Client: My target is a PTS EIIA type-2 domain-containing protein from unclassified Acidobacteriota.

Target sequence: MSSCSARQPPTRSASCTSGGTGATASSPRSSDRPPRGPNVRLNLLLAPANIFLDIPARTREEVLVYVAEQLERAGVVKRSMELVDLLLDRERLGATVVGEDTAIPHCKVPGLHGIVAAFARVSEPIQFGPEGETARLFFFVLSPEEQPAAHLQVLANIARLLRKPQVRQLFESAHDAEALAAGLVRAEAHA

Starting minibinder: DKELLKMMLDESGNFMFLMILHKKKMVDKNDLLNFIDNQVAFLDEEAKESDSEALKEIVKQLKEFAEAMKKDMDKAEKMLEKIIKDLEKLEAEQ

Folding the sequences together gives this model.
């Protein structure tokens, strides 16, 4: 009985009147639009404020808590511990490690208005899978339940970019969030 | 037609990767099937304005791939590998 719902992500627009927010005045970003699914570039989602380098986490749970708390402080999500629960519930269905010391923690978040991406790096690999798989690089993808195609597009884009050695090196070695974000913009402009 | 070719390469690569994630239980099957159907329908619409018979043939193969995904993912994967090879040949001939 612990389905998380009813949490409202912070937005610039008020949603006091049922239905529309200020976001309804904008073009939809929904992946369900014919004729085109969203062509979401990671650099547009991964702002410097959502990039957390060399965080002081040594366990899977500490990584999830750290990022969730940062997103709460930034007003991106309302209650960090509810987000942690959703991420852990998703991890229990199958670990999100994808090899090469990389994990993609992700979940559907009820009430979220748009896709949220974040990145975290730890200095030393930590165990992130049940068979001893480890990760240093964590790409978080939080999606509204109503946008499964956009969710999948973001996951695919992360993997495609990480197949490029120069992009992987950027995430492994960037000195600060602004440098990483700028490098990602350049990498996606050439993709 | 260069833009359409690039879109087809990008989407086909995304399909392959998402199928890998599905095998790892990271992606819901119905979401994957719907995603593929939607993206193939989009490419089909784009191909209507193309003069390239080669790209129109690729769209037909992508439609067959999308249907195969519903019945036999191993067969569909082989179909997609062939589609990607054909697209890469077309790209090299540009």
């Amino acid at each position: 009985m612990s389905s998380c719902s009813a949490r409202q992500p912070p937005t610039r627009s008020a949603s006091c009147t049922s239905g529309g927010t200020g976001a309804t005045a904008s073009s939809p970003r929904s992946s369900d639009r014919p004729p085109r699914g969203p062509n979401v570039r990671l650099n547009l989602l991964l702002a410097p404020a959502n990039i957390f380098l060399d965080i002081p986490a040594r366990t899977r749970e500490e990584v999830l808590v750290y990022v969730a708390e940062q997103l709460e402080r930034a007003g991106v999500v309302k209650r960090s511990m509810e987000l942690v629960d959703l991420l852990l519930d998703r991890e229990r269905l199958g670990a999100t490690v994808v090899g090469e010391d990389t994990a993609i923690p992700h979940c559907k978040v009820p009430g979220l208005h748009g896709i949220v991406a974040a990145f975290a790096r730890v200095s030393e690999p930590i165990q992130f899978g049940p068979e001893g798989e480890t990760a240093r690089l964590f790409f978080f993808v939080l999606s509204p339940e109503e946008q499964p195609a956009a969710h999948l597009q973001v996951l695919a884009n992360i993997a495609r970019l990480l197949r490029k050695p120069q992009v992987r090196q950027l995430f492994e070695s960037a000195h600060d969030a602004e440098a990483l974000a700028a490098g990602l913009v350049r990498a996606e402009a050439h993709a | 037609d260069k833009e359409l070719l690039k879109m087809m390469l990008d989407e086909s690569g995304n399909f392959m990767f998402l199928m890998i994630l599905h095998k790892k239980k990271m992606v819901d099957k119905n979401d994957l099937l719907n995603f593929i159907d939607n993206q193939v329908a989009f490419l089909d619409e784009e191909a209507k304005e193309s003069d390239s018979e080669a790209l129109k043939e690729i769209v037909k193969q992508l439609k067959e791939f999308a249907e195969a995904m519903k019945k036999d993912m191993d067969k569909a994967e082989k179909m997609l590998e062939k589609i990607i090879k054909d697209l890469e040949k077309l790209e090299a001939e540009q």

Consultant: All structures and binding effects here are computed estimates, still to be confirmed by experiment.

Client: Would ordering p.Lys25Asp with p.Asp31Leu give me a better binder?

Consultant: No, a far worse one is predicted. Binder Asp31 forms a salt bridge with target Lys108, which leucine cannot make. Binder Lys25 hydrogen-bonds to target Arg90 through its backbone, which aspartate could preserve. The lost bridge is a plausible cause, but the mutant cannot be placed reliably.

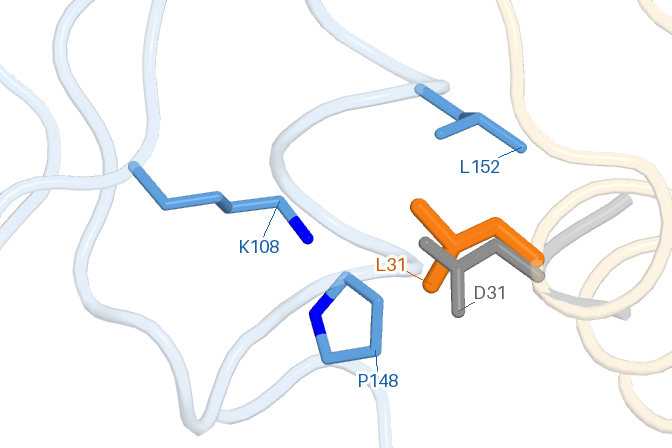
The p.Asp31Leu substitution overlaid on the earlier pose, with the old side chain gray, the new orange, and target Lys108, Pro148 and Leu152 blue. The close-ups each come from a single predicted structure, whose polar contacts are dashed; some don't hold up in repeat predictions, and the text doesn't count them.

Client: Would p.Asn14Phe hurt how the binder sticks?

Consultant: Yes, it's predicted to hurt badly. Asn14, on the binder's first helix, rests against target Ala156. The mutant has no convincing binding mode, perhaps because a large, nonpolar ring fits poorly there.

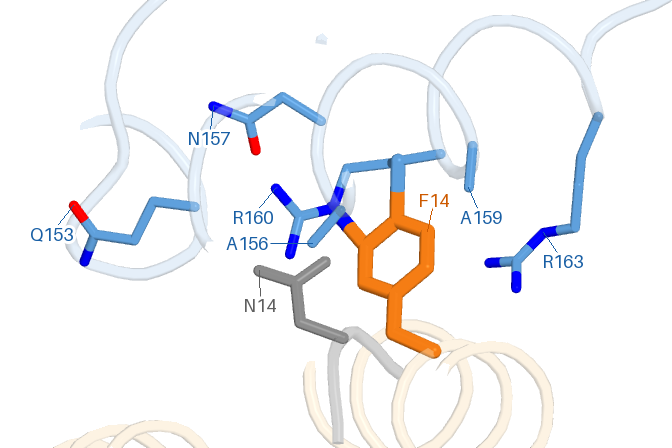
The p.Asn14Phe substitution near target Gln153, Ala156 and Arg160.

Client: How does binding shift with p.Met7His, p.Asn14Arg and p.Leu18Met?

Consultant: Sharply downward in the prediction, with no dependable pose. Originally, binder Met7 grazes target Arg36, while binder Leu18 lies against target Leu152 and Ala156. Arginine at 14 might be repelled by target Arg160, but the three effects cannot be separated.

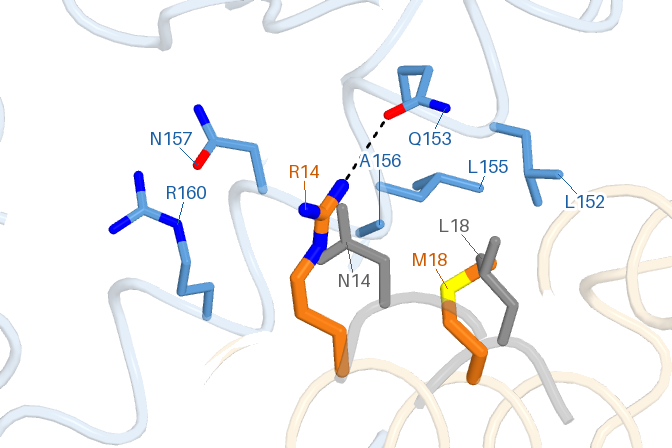
The p.Asn14Arg and p.Leu18Met substitutions near target Leu152, Ala156 and Arg160.

Client: Could p.Met7Lys with p.Leu21Lys boost binding?

Consultant: No, predicted binding falls steeply, and the placement is uncertain. Binder Leu21 lightly touches target Val98 and Leu155. A lysine beside those hydrophobic residues may be costly, as may another near target Arg36.

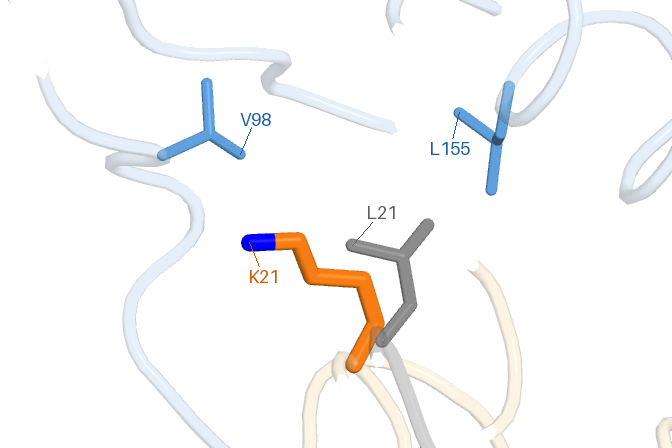
The p.Leu21Lys substitution near target Val98 and Leu155.

Client: Would p.Asp31Phe alone give me a better binder?

Consultant: No, expect a far worse one, without a reliable pose. Phenylalanine removes the charge that pairs the binder's second helix with target Lys108. That suggests the salt bridge matters, though added bulk could also interfere.

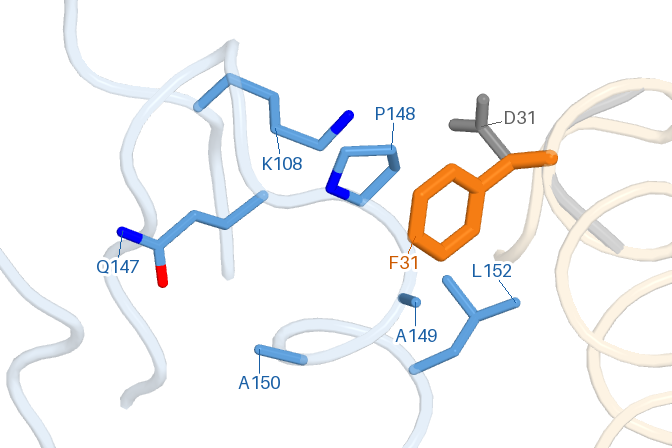
The p.Asp31Phe substitution overlaid on the earlier pose, near target Lys108, Pro148 and Leu152.

Client: Would p.Phe17Met with p.Phe35Ile hurt?

Consultant: Yes, it's predicted to weaken binding. Binder Phe17 covers target Ala156 and Ala159, and binder Phe35 covers target Ala149, Leu152 and Gln153. The new contacts are uncertain, but smaller side chains may cover this alanine-rich surface less well.

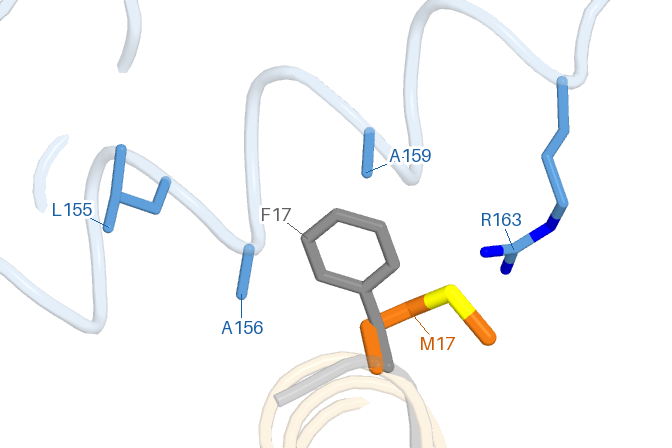
The p.Phe17Met substitution overlaid on the earlier pose, near target Leu155, Ala156 and Ala159.

Client: How does binding shift, if at all, with p.Asn14Leu and p.Phe35Asp?

Consultant: It's predicted to shift downward. Binder Leu14 meets target Ala159 and Arg160, while Asp35 trades the ring's packing for a salt bridge to target Arg36. The binder moves, and its Glu11 pairs with target Arg33 and Arg36, but its bridge to target Lys108 and hydrogen bond to target His106 disappear. The new charge pairs apparently don't compensate.

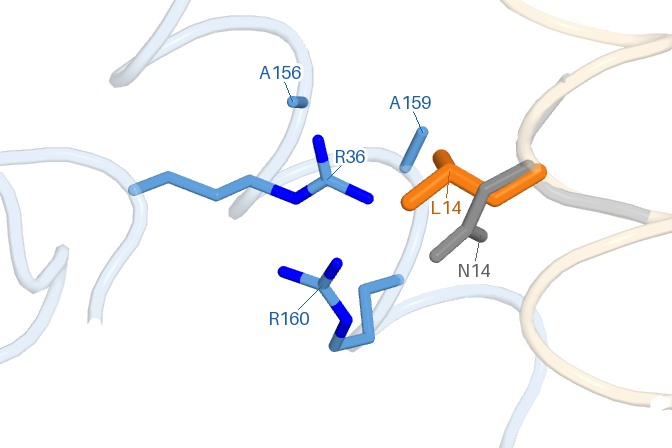
The p.Asn14Leu substitution near target Ala156, Ala159 and Arg160, with the old binder overlaid on the new pose.

Client: Could p.Leu18Ile strengthen binding?

Consultant: No, weaker binding is predicted, with no clear pose. Isoleucine branches closer to the backbone, so it may not reproduce leucine's fit against target Leu152 and Ala156. The starting sequence remains the working design.

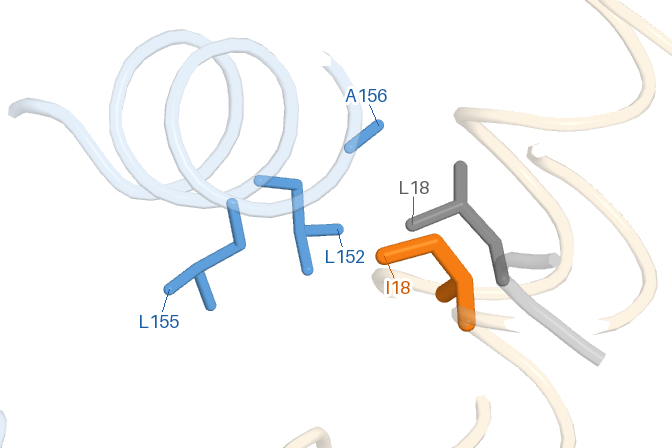
The p.Leu18Ile substitution near target Leu152, Leu155 and Ala156.

Client: Would ordering p.Leu21Gln with p.Val27Leu improve on what I have?

Consultant: Yes, it's predicted to bind better, and becomes the working design. Binder Gln21 only brushes target Val98, and loop residue Leu27 keeps valine's contact with target Leu152. The pose shifts: binder Asp10 reaches target Arg160, binder Lys24 hydrogen-bonds to the backbone of target Val97, and binder Met26 exchanges target Val98 for Arg90. The benefit may therefore be indirect.

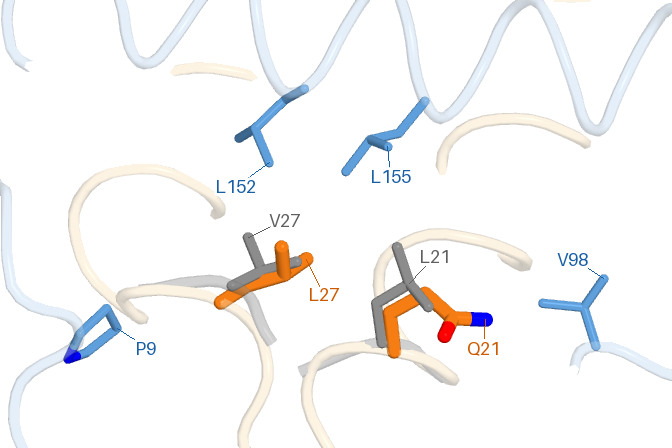
The p.Val27Leu and p.Leu21Gln substitutions near target Val98, Leu152 and Leu155, with the old binder overlaid on the new pose.

Client: Would p.Lys6Ala with p.Asp10Asn hurt?

Consultant: Yes, a large loss is predicted, leaving the pose unresolved. Binder Lys6 sits near the like charge of target Arg160, but also hydrogen-bonds to the backbone of target Ala191. Alanine gives up that bond, while asparagine removes a negative charge beside Arg160. Either could contribute.

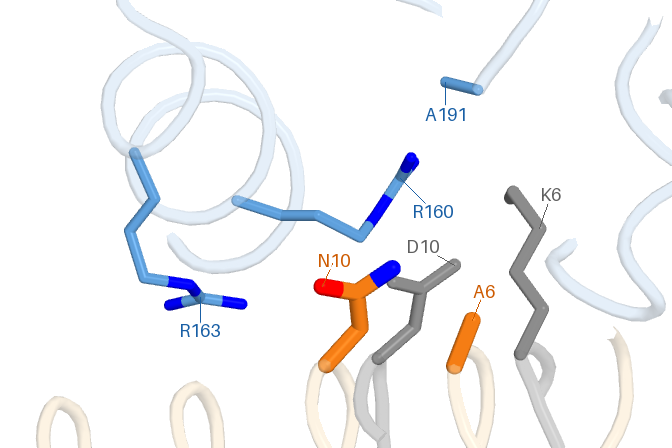
The p.Asp10Asn and p.Lys6Ala substitutions near target Arg160, Arg163 and Ala191.

Client: Which way does binding move with p.Gly13Tyr, p.Gln39Lys and p.Glu45Tyr?

Consultant: Upward in the prediction, so all three join the working design. These positions previously made little or no contact. In an adjusted pose, binder Tyr13 lies against target Arg163, and binder Tyr45 against target Arg33 and Pro34. Binder Lys39 hydrogen-bonds to target Gln153 and the backbone of Arg36. Aromatic faces suit arginine and proline, though no single substitution can take the credit.

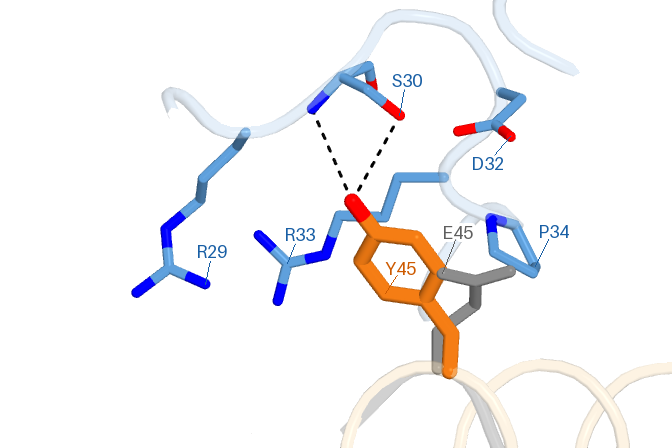
The p.Glu45Tyr substitution near target Arg33 and Pro34, with the old binder overlaid on the new pose.

Client: Could p.Asn14His, p.Phe17Leu and p.Leu32Phe boost binding?

Consultant: No, predicted binding drops sharply. Binder His14 keeps the hydrogen bond to target Arg160, and position 32 stays marginal. Binder Leu17, however, leaves target Val98, Leu155 and Ala156 for Arg160 and Arg163. As the pose changes, binder Leu18 loses target Leu152, so poorer hydrophobic packing may be responsible.

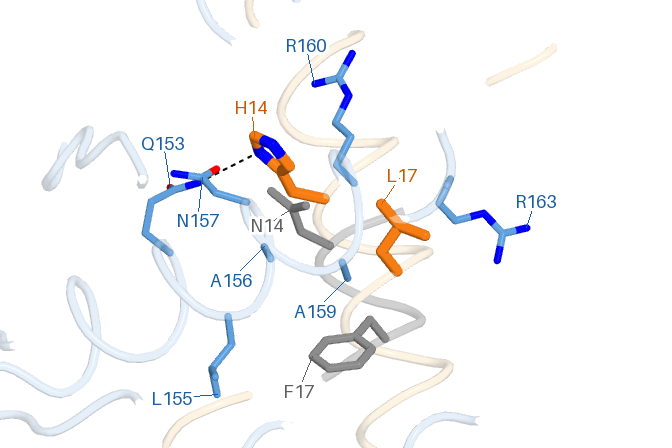
The p.Phe17Leu and p.Asn14His substitutions near target Leu155, Ala156 and Arg160.

Client: Would p.Tyr13Ile with p.Leu18Arg make a better binder?

Consultant: No, a far worse one is expected, with no trustworthy placement. It removes the ring against target Arg163 and puts a charge where leucine meets target Leu152 and Ala156. Both plausibly hurt.

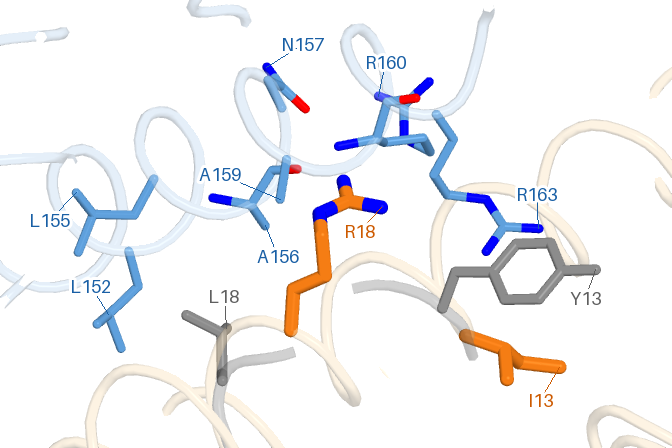
The p.Leu18Arg and p.Tyr13Ile substitutions overlaid on the earlier pose, near target Leu152, Ala156 and Arg163.

Client: Would p.Phe17Tyr, p.Gln21Asn and p.Leu32Met hurt?

Consultant: Yes, they're predicted to hurt greatly. Binder positions 21 and 32 remain peripheral, while Tyr17 loses phenylalanine's contact with target Val98. The shifted binder also loses its Leu18 contact with target Ala156 and its Lys24 bond to target Val97. The added hydroxyl may suit this nonpolar patch poorly, though its effect isn't isolated.

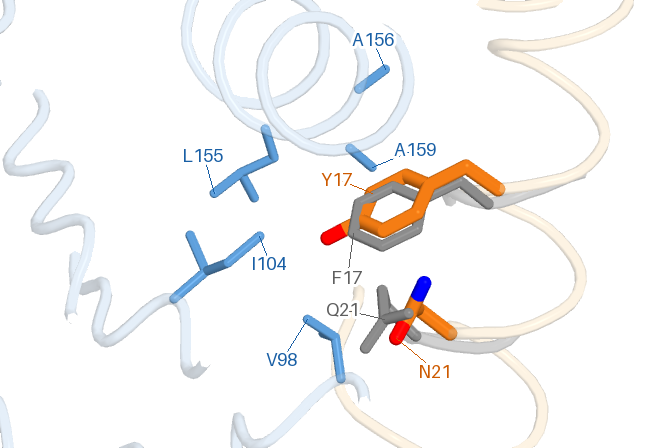
The p.Phe17Tyr and p.Gln21Asn substitutions near target Val98, Ile104 and Leu155.

Client: How does binding shift with p.Asn14Asp?

Consultant: It's predicted to shift upward, and this becomes the working design. The pose adjusts, contact with target Ala156 persists, and the hydrogen bond to target Arg160 becomes a salt bridge. Aspartate probably helps by adding complementary charge without extra bulk.

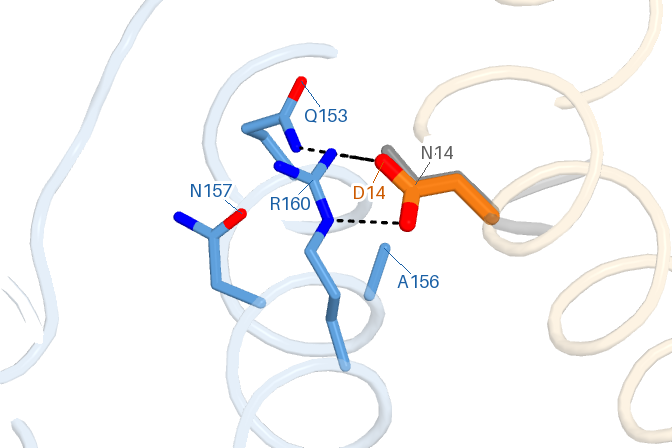
The p.Asn14Asp substitution near target Gln153, Ala156 and Arg160.

Client: Could p.Gln21Ala with p.Phe42Tyr boost binding?

Consultant: Yes, a boost is predicted, and both are kept. Binder Ala21 gives up faint contacts with target Val97 and Val98. Binder Tyr42 retains target Arg36 and adds Pro35, while binder Met26 returns from target Arg90 to Val98. Better packing on these target loops may explain the gain, through either substitution.

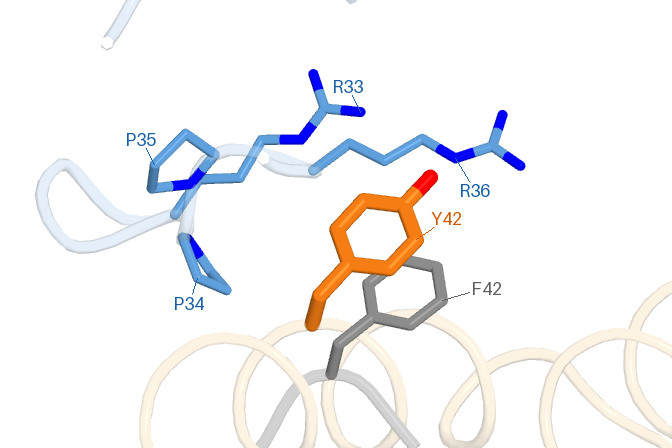
The p.Phe42Tyr substitution near target Pro34, Pro35 and Arg36.

Client: Which design is best overall?

Consultant: That mutant, which has a confidently modelled interface and is predicted to bind far better than the start. It carries p.Gly13Tyr, p.Asn14Asp, p.Leu21Ala, p.Val27Leu, p.Gln39Lys, p.Phe42Tyr and p.Glu45Tyr.

Its sequence: DKELLKMMLDESYDFMFLMIAHKKKMLDKNDLLNFIDNKVAYLDYEAKESDSEALKEIVKQLKEFAEAMKKDMDKAEKMLEKIIKDLEKLEAEQ

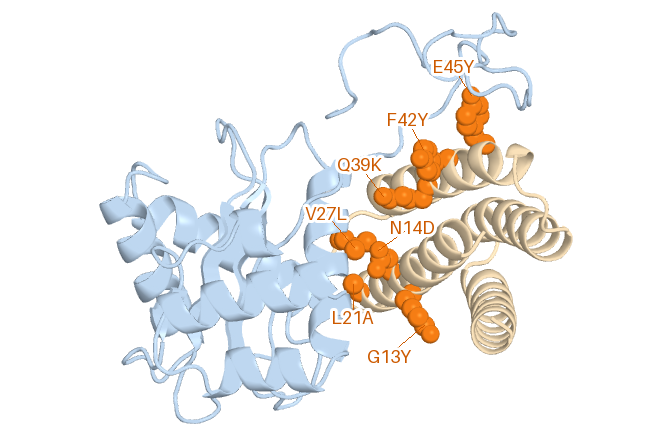
The final complex, with the target pale blue, the binder pale orange, and side chains that differ from the start as orange spheres.

Client: What does this target want from a binder?

Consultant: The predictions favor a hydrophobic center, with binder Phe17, Leu18 and Phe35 covering the target helix from Ala149 to Ala159, and binder Met26 against target Thr96, Val98 and His106. Around it they favor short acidic side chains: binder Asp10 and Asp14 for target Arg160, and binder Asp31 for target Lys108.

At the edges, they favor binder Tyr13 against target Arg163, binder Lys39 bonding to target Gln153, and binder Tyr42 and Tyr45 along the target's Arg33 to Arg36 loop, although these all arrive alongside other substitutions.

Single substitutions argue against phenylalanine at binder positions 14 and 31, and isoleucine at 18. More tentatively, combined mutants argue against replacing the binder's Phe17 or Phe35, or placing positive charge at 14, 18 or 21.